# An antibody against a phenylalanine-bearing helix

A phenylalanine projected from a helix at the centre of this site, on a bacterial DUF4911 domain-containing protein. Greasy side chains lay beside it and charged ones ringed the edge. The binder was an antibody Fv.

Target sequence: MKPEAPGVPVEAGAPFTVESVGSDQLVRLHFFVPRAAVSTTRFILEGYDHLGVQTSEPGSSHVTWTVPAALRPDAEALLADLLTRLR

Starting Fv: VH: QVQLQQSGAEVKKPGESLKISCEASGYTFTEDAIGWVRQMPGKGLEWMGIIFPNVDYTRYSPPFQGQVTITADRSITTAYLEWSSLKASDTAMYYCARAHDGDGLSGFDPWGQGTLVTVSS VL: DIQMTQSPDSLAVSLGERATINCESSQTLYSARYKRNSLAWYQQKPGQPPKLLISWASTLASGVPDRFSGSGSGTSFTLTISSLQAEDVAVYYCQQGKAFPFTFGQGTRLEIK

Here is the predicted structure of the unmutated complex.
């Protein structure tokens, strides 16, 4: 699996893109949400203690989740669910 | 001023359904979360679950998963707690409360006034 | 789930004296992101909803008298009332906000001796 450039979909219609980090020990999930939802996605992610860390540039609707590779399936399931609810 | 106004007390029989409400005002409803808390007569506080209205996402405490449904209606800034089939053991005071900020849980503030639910034959 | 245990279950303190309530968590409540402990204290008087007193282990909520203070870190936390007033008779609860489910302690009943 090759890392994808931040913000570039892996394939057409993908809700987020994946980037491998730290020799495949971490992955970054890149996605977009309405600006009003940025704090919500952070709150939810933090409630799953140890799942991952959310970062974003101030004022940006581009959001990144950095998660351990071992927890990628759990993080992707949560993110896919949240992005479906935001539509 | 931020307020949570709950629906009035209910007296029900076992097996009946019930949906109680928590109407929010004085803040942007979709920016914060609403939690539900049970307090059985003479007992302490039990966190039941939380809803994030802007994503319609819920998390339940394990004893309440599958036992109640938490929903929200953004158009009327209201959260709901619903039972499909009440039990006598559901007799309790139920509070809604707002999660204080969205960057991490710093506590619930404010709380609704409570809705007393009495379930008896 | 993070278990929250308060001690004592009840206490009686003379007016004007110091009251101390302890809360222990089964896991650390320290958040590296916020560099603070995700622990809240609430006061509940008879017939009333709970009221937030302390957030982030030590931050006083708006409108709460400064005789209330919170301290502690990691797994051990303390609520202190420096000079007990009659209106402080209540049940006090701690709550962790570190991880779902956001569990409460069992409560501590405070009375005037």
């Amino acid at each position: 699996m090759k890392p994808e450039a931040p913000g570039v979909p892996v394939e057409a219609g993908a809700p987020f893109t994946v980037e491998s980090v730290g020799s495949d020990q971490l992955v970054r999930l890149h996605f977009f949400v309405p600006r009003a939802a940025v704090s919500t996605t952070r709150f939810i992610l933090e409630g799953y203690d140890h799942l991952g860390v959310q970062t974003s540039e101030p004022g940006s609707s581009h959001v990144t989740w950095t998660v351990p590779a071992a927890l990628r399936p759990d993080a992707e399931a949560l993110l896919a669910d949240l992005l479906t609810r935001l539509r | 001023q931020v307020q949570l106004q709950q629906s009035g007390a209910e007296v029900k029989k076992p097996g009946e359904s019930l949906k109680i409400s928590c109407e929010a005002s004085g803040y942007t409803f979709t920016e914060d979360a609403i939690g539900w808390v049970r307090q059985m007569p003479g007992k302490g506080l039990e966190w039941m679950g939380i809803i994030f209205p802007n994503v319609d996402y819920t998390r339940y405490s394990p004893p309440f998963q599958g036992q109640v449904t938490i929903t929200a209606d953004r158009s009327i800034t209201t959260a709901y707690l619903e039972w499909s089939s009440l039990k006598a053991s559901d007799t309790a005071m139920y509070y809604c409360a707002r999660a204080h900020d969205g960057d991490g849980l710093s506590g619930f503030d404010p709380w609704g006034q409570g809705t007393l639910v009495t379930v008896s034959s | 789930d993070i278990q929250m245990t308060q001690s004592p279950d009840s206490l009686a303190v003379s007016l004007g004296e110091r009251a101390t309530i302890n809360c222990e968590s089964s896991q650390t409540l320290y958040s590296a992101r916020y560099k603070r402990n995700s622990l809240a204290w609430y006061q509940q008087k008879p017939g009333q909803p709970p009221k937030l007193l302390i957030s982030w282990a030590s931050t006083l909520a708006s409108g709460v008298p400064d005789r209330f203070s919170g301290s502690g870190s990691g797994t051990s936390f303390t609520l202190t009332i420096s000079s007990l007033q009659a209106e402080d008779v209540a049940v006090y609860y701690c709550q962790q906000g570190k991880a779902f489910p956001f569990t409460f302690g069992q409560g501590t009943r405070l009375e005037i001796k």

All structures and outcomes here were computed, not measured. Heavy and light chain residues carry H: and L:, target residues have no prefix, and numbering runs sequentially along each chain. Every trial modified the running best and was compared with it.

## The patch between the helices

Trial 1 swapped Y to F at position H:57. The tyrosine had rested against I44, Y48, L78, L82 and R85, hydrogen bonding to Y48. Predicted binding improved, and the swap was kept. Phenylalanine retained all five neighbours without the hydrogen bond, suggesting that this greasy patch valued the ring more than a hydroxyl that is costly to strip of water.

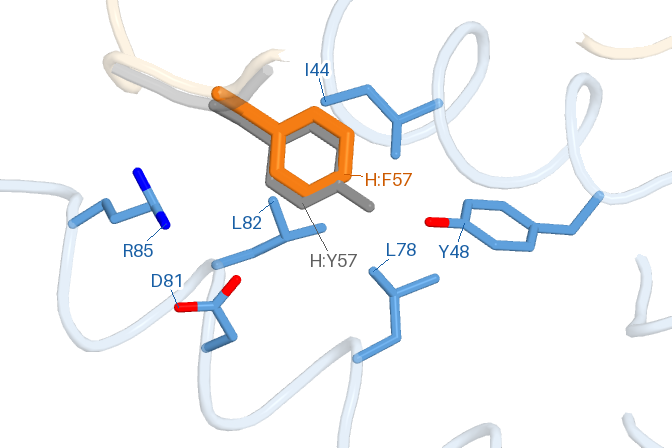
Y to F at H:57 among I44, Y48, L78, L82 and R85, with the old side chain gray, the new one orange and target residues blue. In every panel, a dashed line is a polar contact in that particular model; the text goes by what most predictions agree on, which may be fewer bonds.

Trial 2 combined F to R at H:57, in that same patch, with Y to P at L:34, where tyrosine touched and hydrogen bonded to E46. Predicted binding fell sharply, and no reliable pose emerged. A charge among leucines and the loss of the E46 bond were both plausible causes, but could not be separated.

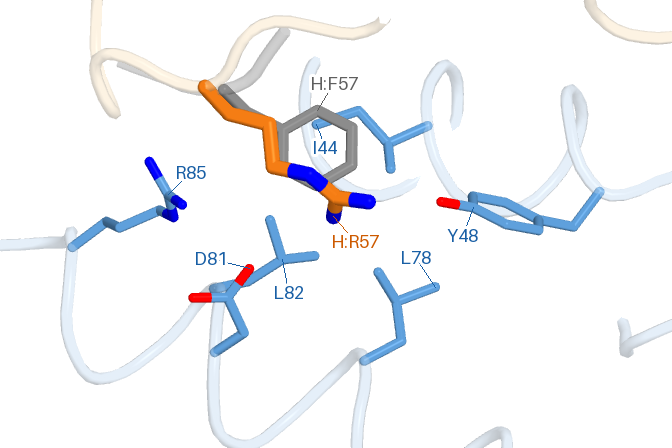
F to R at H:57, laid onto the earlier pose near I44, Y48, L82 and R85.

## The face carrying R42 and F43

Trial 3 changed L to P at H:105, a third-loop residue leaning on F43. Predicted binding was essentially unchanged, so leucine stayed. Proline also touched F43, while H:D101 gained a hydrogen bond to T40 and L:R33 met E46. Either nonpolar side chain seemed adequate here.

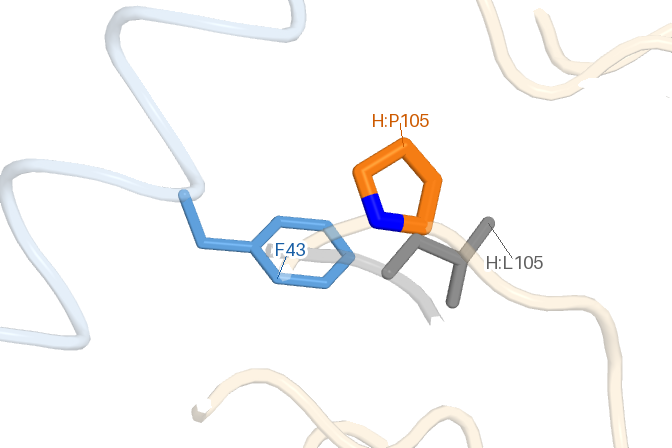
L to P at H:105, beside F43.

In trial 4, R became S at L:33. This first-loop arginine lay against R42, placing two positive charges together. The swap was predicted to diminish binding greatly, and the complex could not be placed confidently. Removing a repulsion was evidently not enough in this design, and the contacts did not explain why.

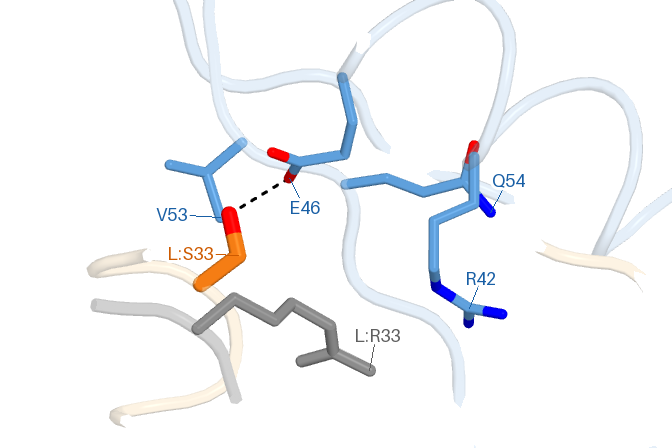
R to S at L:33, near R42, E46, V53 and Q54.

## Hydrogen bonds to T40, G47 and R85

Trial 5 swapped N to K at H:54, where asparagine sat against T40 and hydrogen bonded to it. Predicted binding was much reduced, with no dependable pose. Lysine may have been too long for a close polar contact, and it cannot accept a hydrogen bond as asparagine can.

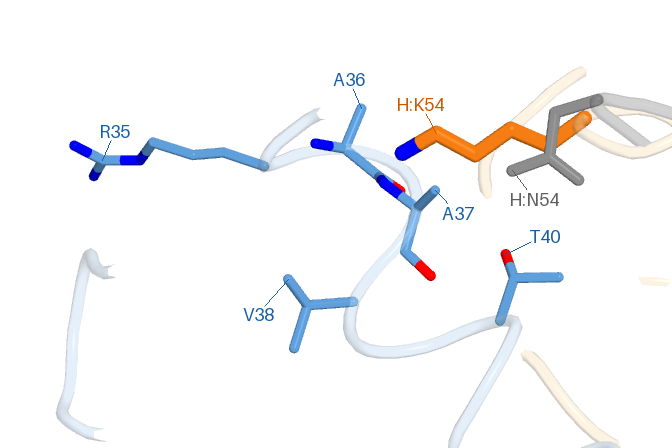
N to K at H:54, laid onto the earlier pose near A36, A37 and T40.

Trial 6 turned to the third light loop with F to L at L:100. The phenylalanine covered G47 and Y48, and its backbone hydrogen bonded to that of G47. The result was a steep drop in predicted binding and an uncertain pose. Leucine has the same backbone, so the flat ring probably mattered, as it can lie closely over a glycine.

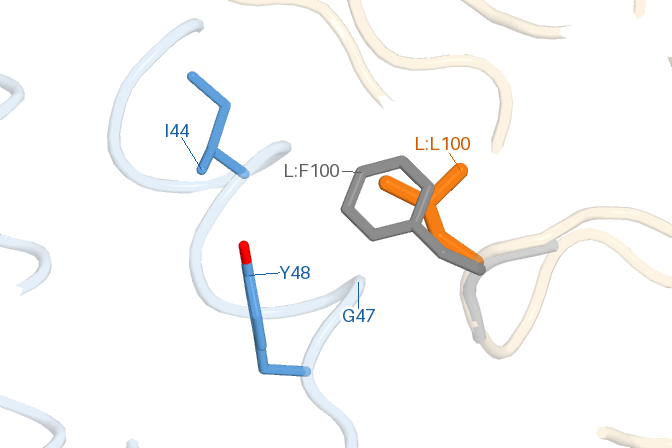
F to L at L:100, laid onto the earlier pose beside I44, G47 and Y48.

Trial 7 replaced D with W at H:56, whose link to R85 was a backbone hydrogen bond. Predicted binding dropped heavily, without a trustworthy pose. Tryptophan may have distorted the loop, and it also removed a negative charge near an arginine.

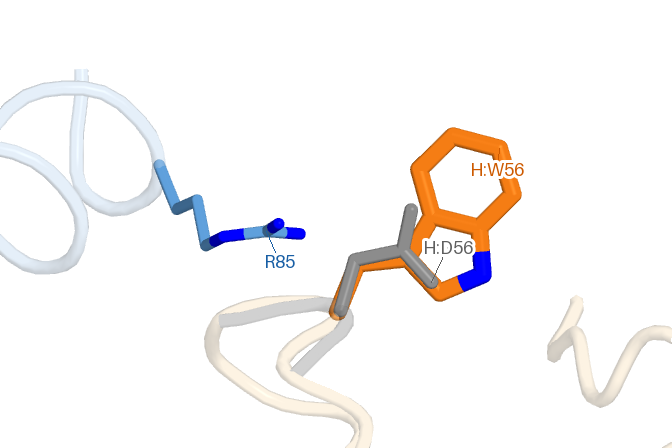
D to W at H:56, next to R85.

## Around the F43 ring

Trial 8 swapped D to A at H:101, where aspartate pressed against F43. This was predicted to boost binding, and alanine joined the running best. It kept the F43 contact, probably sparing the cost of burying a carboxylate against an aromatic ring.

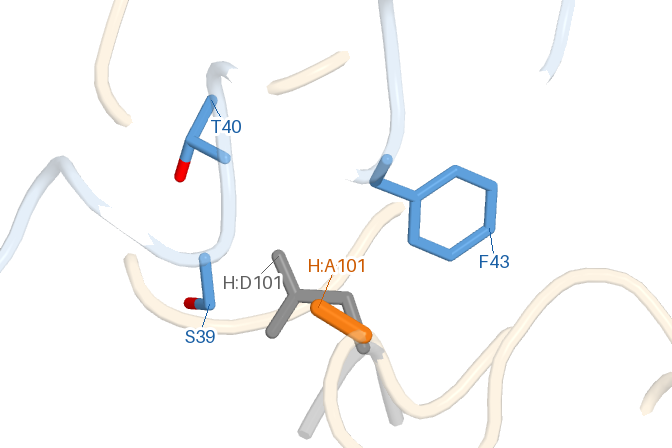
D to A at H:101, near S39, T40 and F43.

Trial 9 changed F to W at H:52, which contacted T40, F43 and I44. Predicted binding was reduced. Tryptophan reached the same three residues, but H:F57 lost touch with Y48, suggesting that the larger ring disturbed its neighbour's fit.

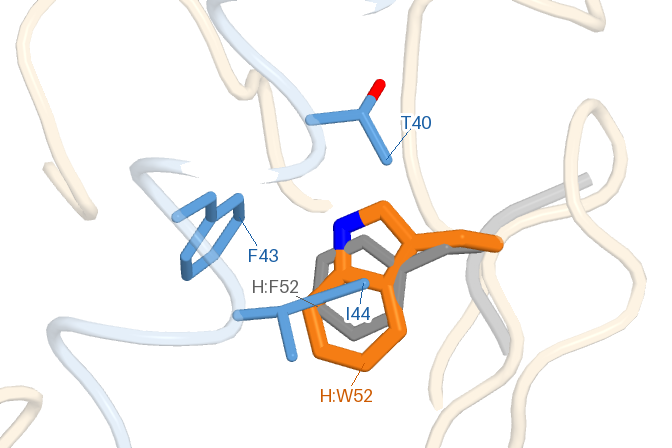
F to W at H:52, against T40, F43 and I44.

## The flanks at L86 and Y48

Trial 10 paired V to W at H:55 with K to R at L:98. Valine touched T40 and L86, and lysine formed a salt bridge with D49. Together the swaps were predicted to diminish binding severely, leaving the pose unresolved. Arginine preserved the charge, making tryptophan's bulk the likelier culprit, though neither was tested alone.

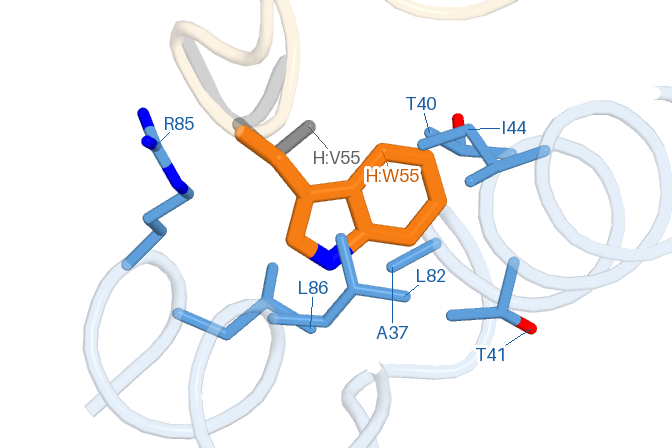
V to W at H:55, laid onto the earlier pose near T40, L82, R85 and L86.

Trial 11 made V to L at H:55, beside T40 and L86, and F to L at H:57, in the patch from I44 to R85. Predicted binding was far lower, with no convincing pose. Leucine may have covered the broad patch less well than a ring, but the pairing left that uncertain.

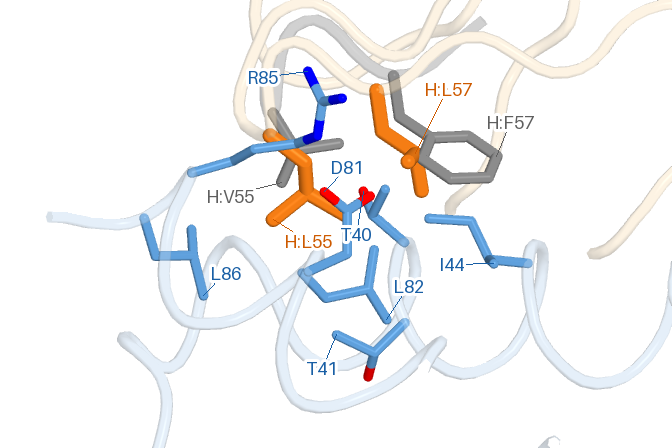
V to L at H:55 and F to L at H:57, near T40, I44, L82, R85 and L86.

Trial 12 swapped R to T at H:59, where arginine lay along Y48 and hydrogen bonded to it. Predicted binding held about level, and arginine remained. Threonine only grazed Y48, H:V55 reached L82, and L:R33 lost a hydrogen bond to the Q54 backbone. The arginine's contact appeared dispensable.

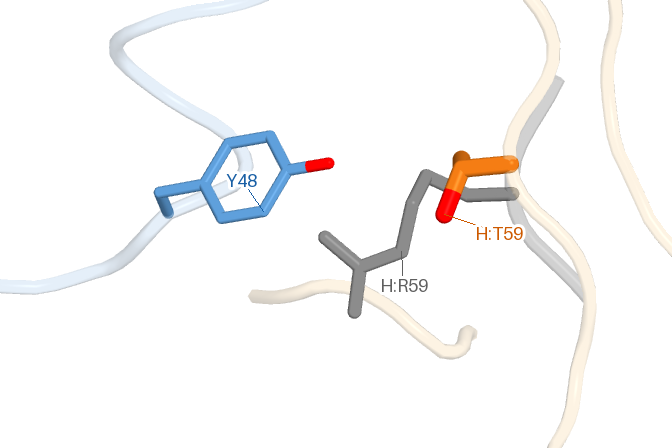
R to T at H:59, beside Y48.

## Along the helix from S39 to E46

Trial 13 tried L to S at H:105, the leucine on F43. Predicted binding barely moved, and the swap was dropped. Serine still touched F43 and L:F100 reached I44, while L:R33 lost its Q54 bond. Leucine's bulk apparently contributed little.

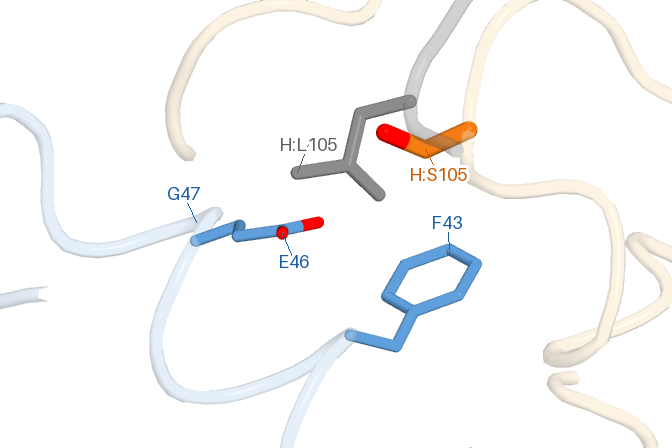
L to S at H:105, near F43, E46 and G47.

Trial 14 combined V to L at H:55 with R to S at L:33. Valine touched T40 and L86, while arginine now lay against R42, formed a salt bridge with E46 and bonded to the Q54 backbone. Predicted binding improved, and both swaps were carried forward.

Leucine added R85 to valine's contacts, and serine hydrogen bonded to R42 and E46. H:I50 reached F43, and L:Y34 gained R42 but lost its E46 bond. Fuller packing and relief of charge repulsion may both have helped. Yet each swap had appeared in a much poorer variant, so neither could take the credit. Serine's different showing from trial 4 might have depended on H:L55 or H:A101.

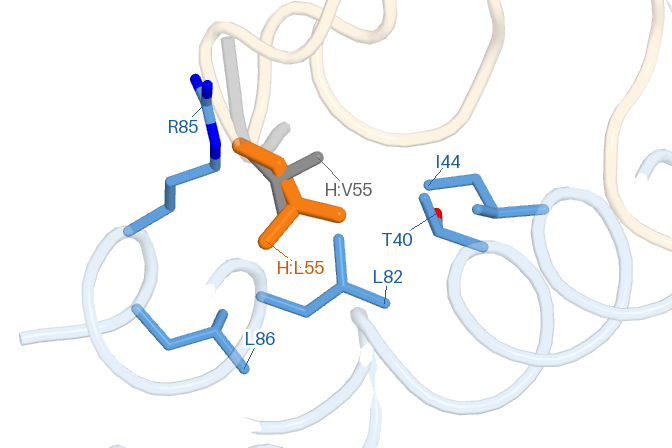
V to L at H:55, near T40, L82, R85 and L86.

Trial 15 changed G to E at H:102, which only brushed S39. Predicted binding was about the same, so glycine stayed. Glutamate found no lasting partner and probably faced solvent, while L:K98 settled against D49.

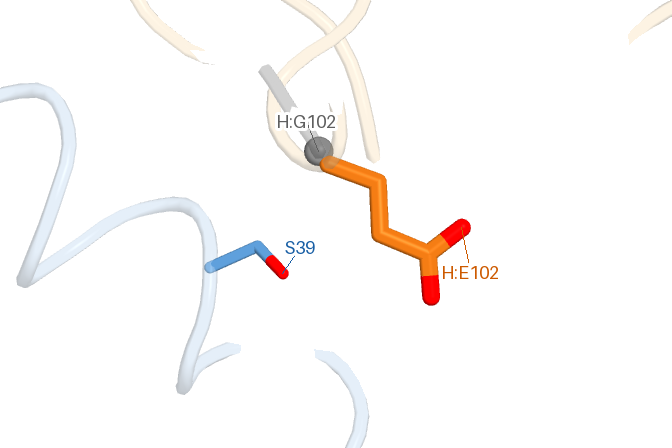
G to E at H:102, near S39.

Trial 16 revisited L to P at H:105, where leucine still rested on F43. This time predicted binding improved greatly, and proline was kept. It touched both F43 and E46, and L:Q27 gained a hydrogen bond to D49, although H:A101 left F43 and L:S33 lost its E46 bond. Proline may have stiffened the loop in a shape that became useful only after the intervening swaps, since it made no clear difference in trial 3.

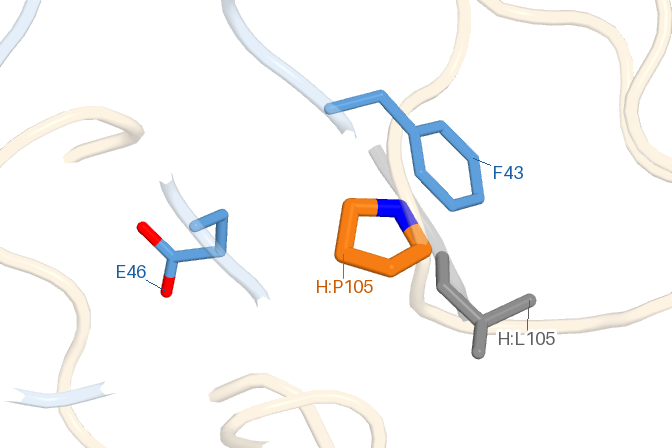
L to P at H:105, against F43 and E46.

## What this target wants

The design from trial 16 was the overall best, with a confidently modelled interface and far better predicted binding than the start. It carried H:L55, H:F57, H:A101, H:P105 and L:S33.

Final Fv: VH: QVQLQQSGAEVKKPGESLKISCEASGYTFTEDAIGWVRQMPGKGLEWMGIIFPNLDFTRYSPPFQGQVTITADRSITTAYLEWSSLKASDTAMYYCARAHAGDGPSGFDPWGQGTLVTVSS VL: DIQMTQSPDSLAVSLGERATINCESSQTLYSASYKRNSLAWYQQKPGQPPKLLISWASTLASGVPDRFSGSGSGTSFTLTISSLQAEDVAVYYCQQGKAFPFTFGQGTRLEIK

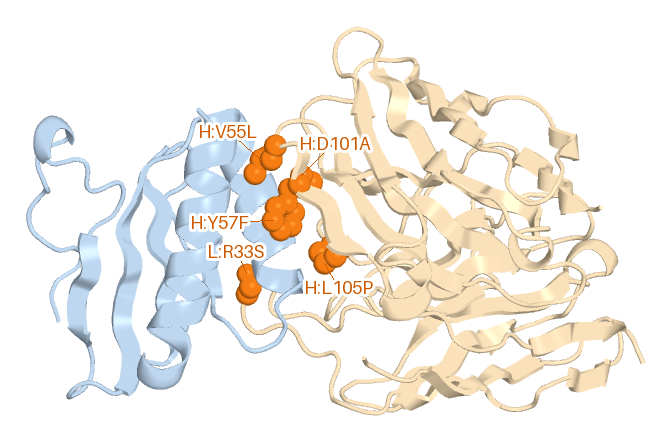
The final complex, with the target pale blue, the binder pale orange and side chains that differ from the start as orange spheres.

The predictions favored a nonpolar collar around F43, supplied by H:A33, H:I50, H:F52, H:A99, H:P105 and L:F102, with alanine preferred to aspartate nearby at H:101. Phenylalanine suited three places: H:52 against T40, F43 and I44, H:57 between the helices, and L:100 over G47 and Y48. A medium aliphatic side chain at H:55 covered T40 and L86.

At the rim, the favored design kept H:N54 and H:D56, paired L:K98 with D49, and laid L:Y34 against R42 and E46. H:59 and H:102 tolerated the swaps tried.

The predictions argued against tryptophan at H:52 or H:56, lysine at H:54 and leucine at L:100. Tryptophan at H:55, arginine or leucine at H:57, and proline at L:34 were suspect, though tested only in pairs. Serine at L:33 and proline at H:105 were favored only in the company of other swaps, so neither should be assumed to help alone.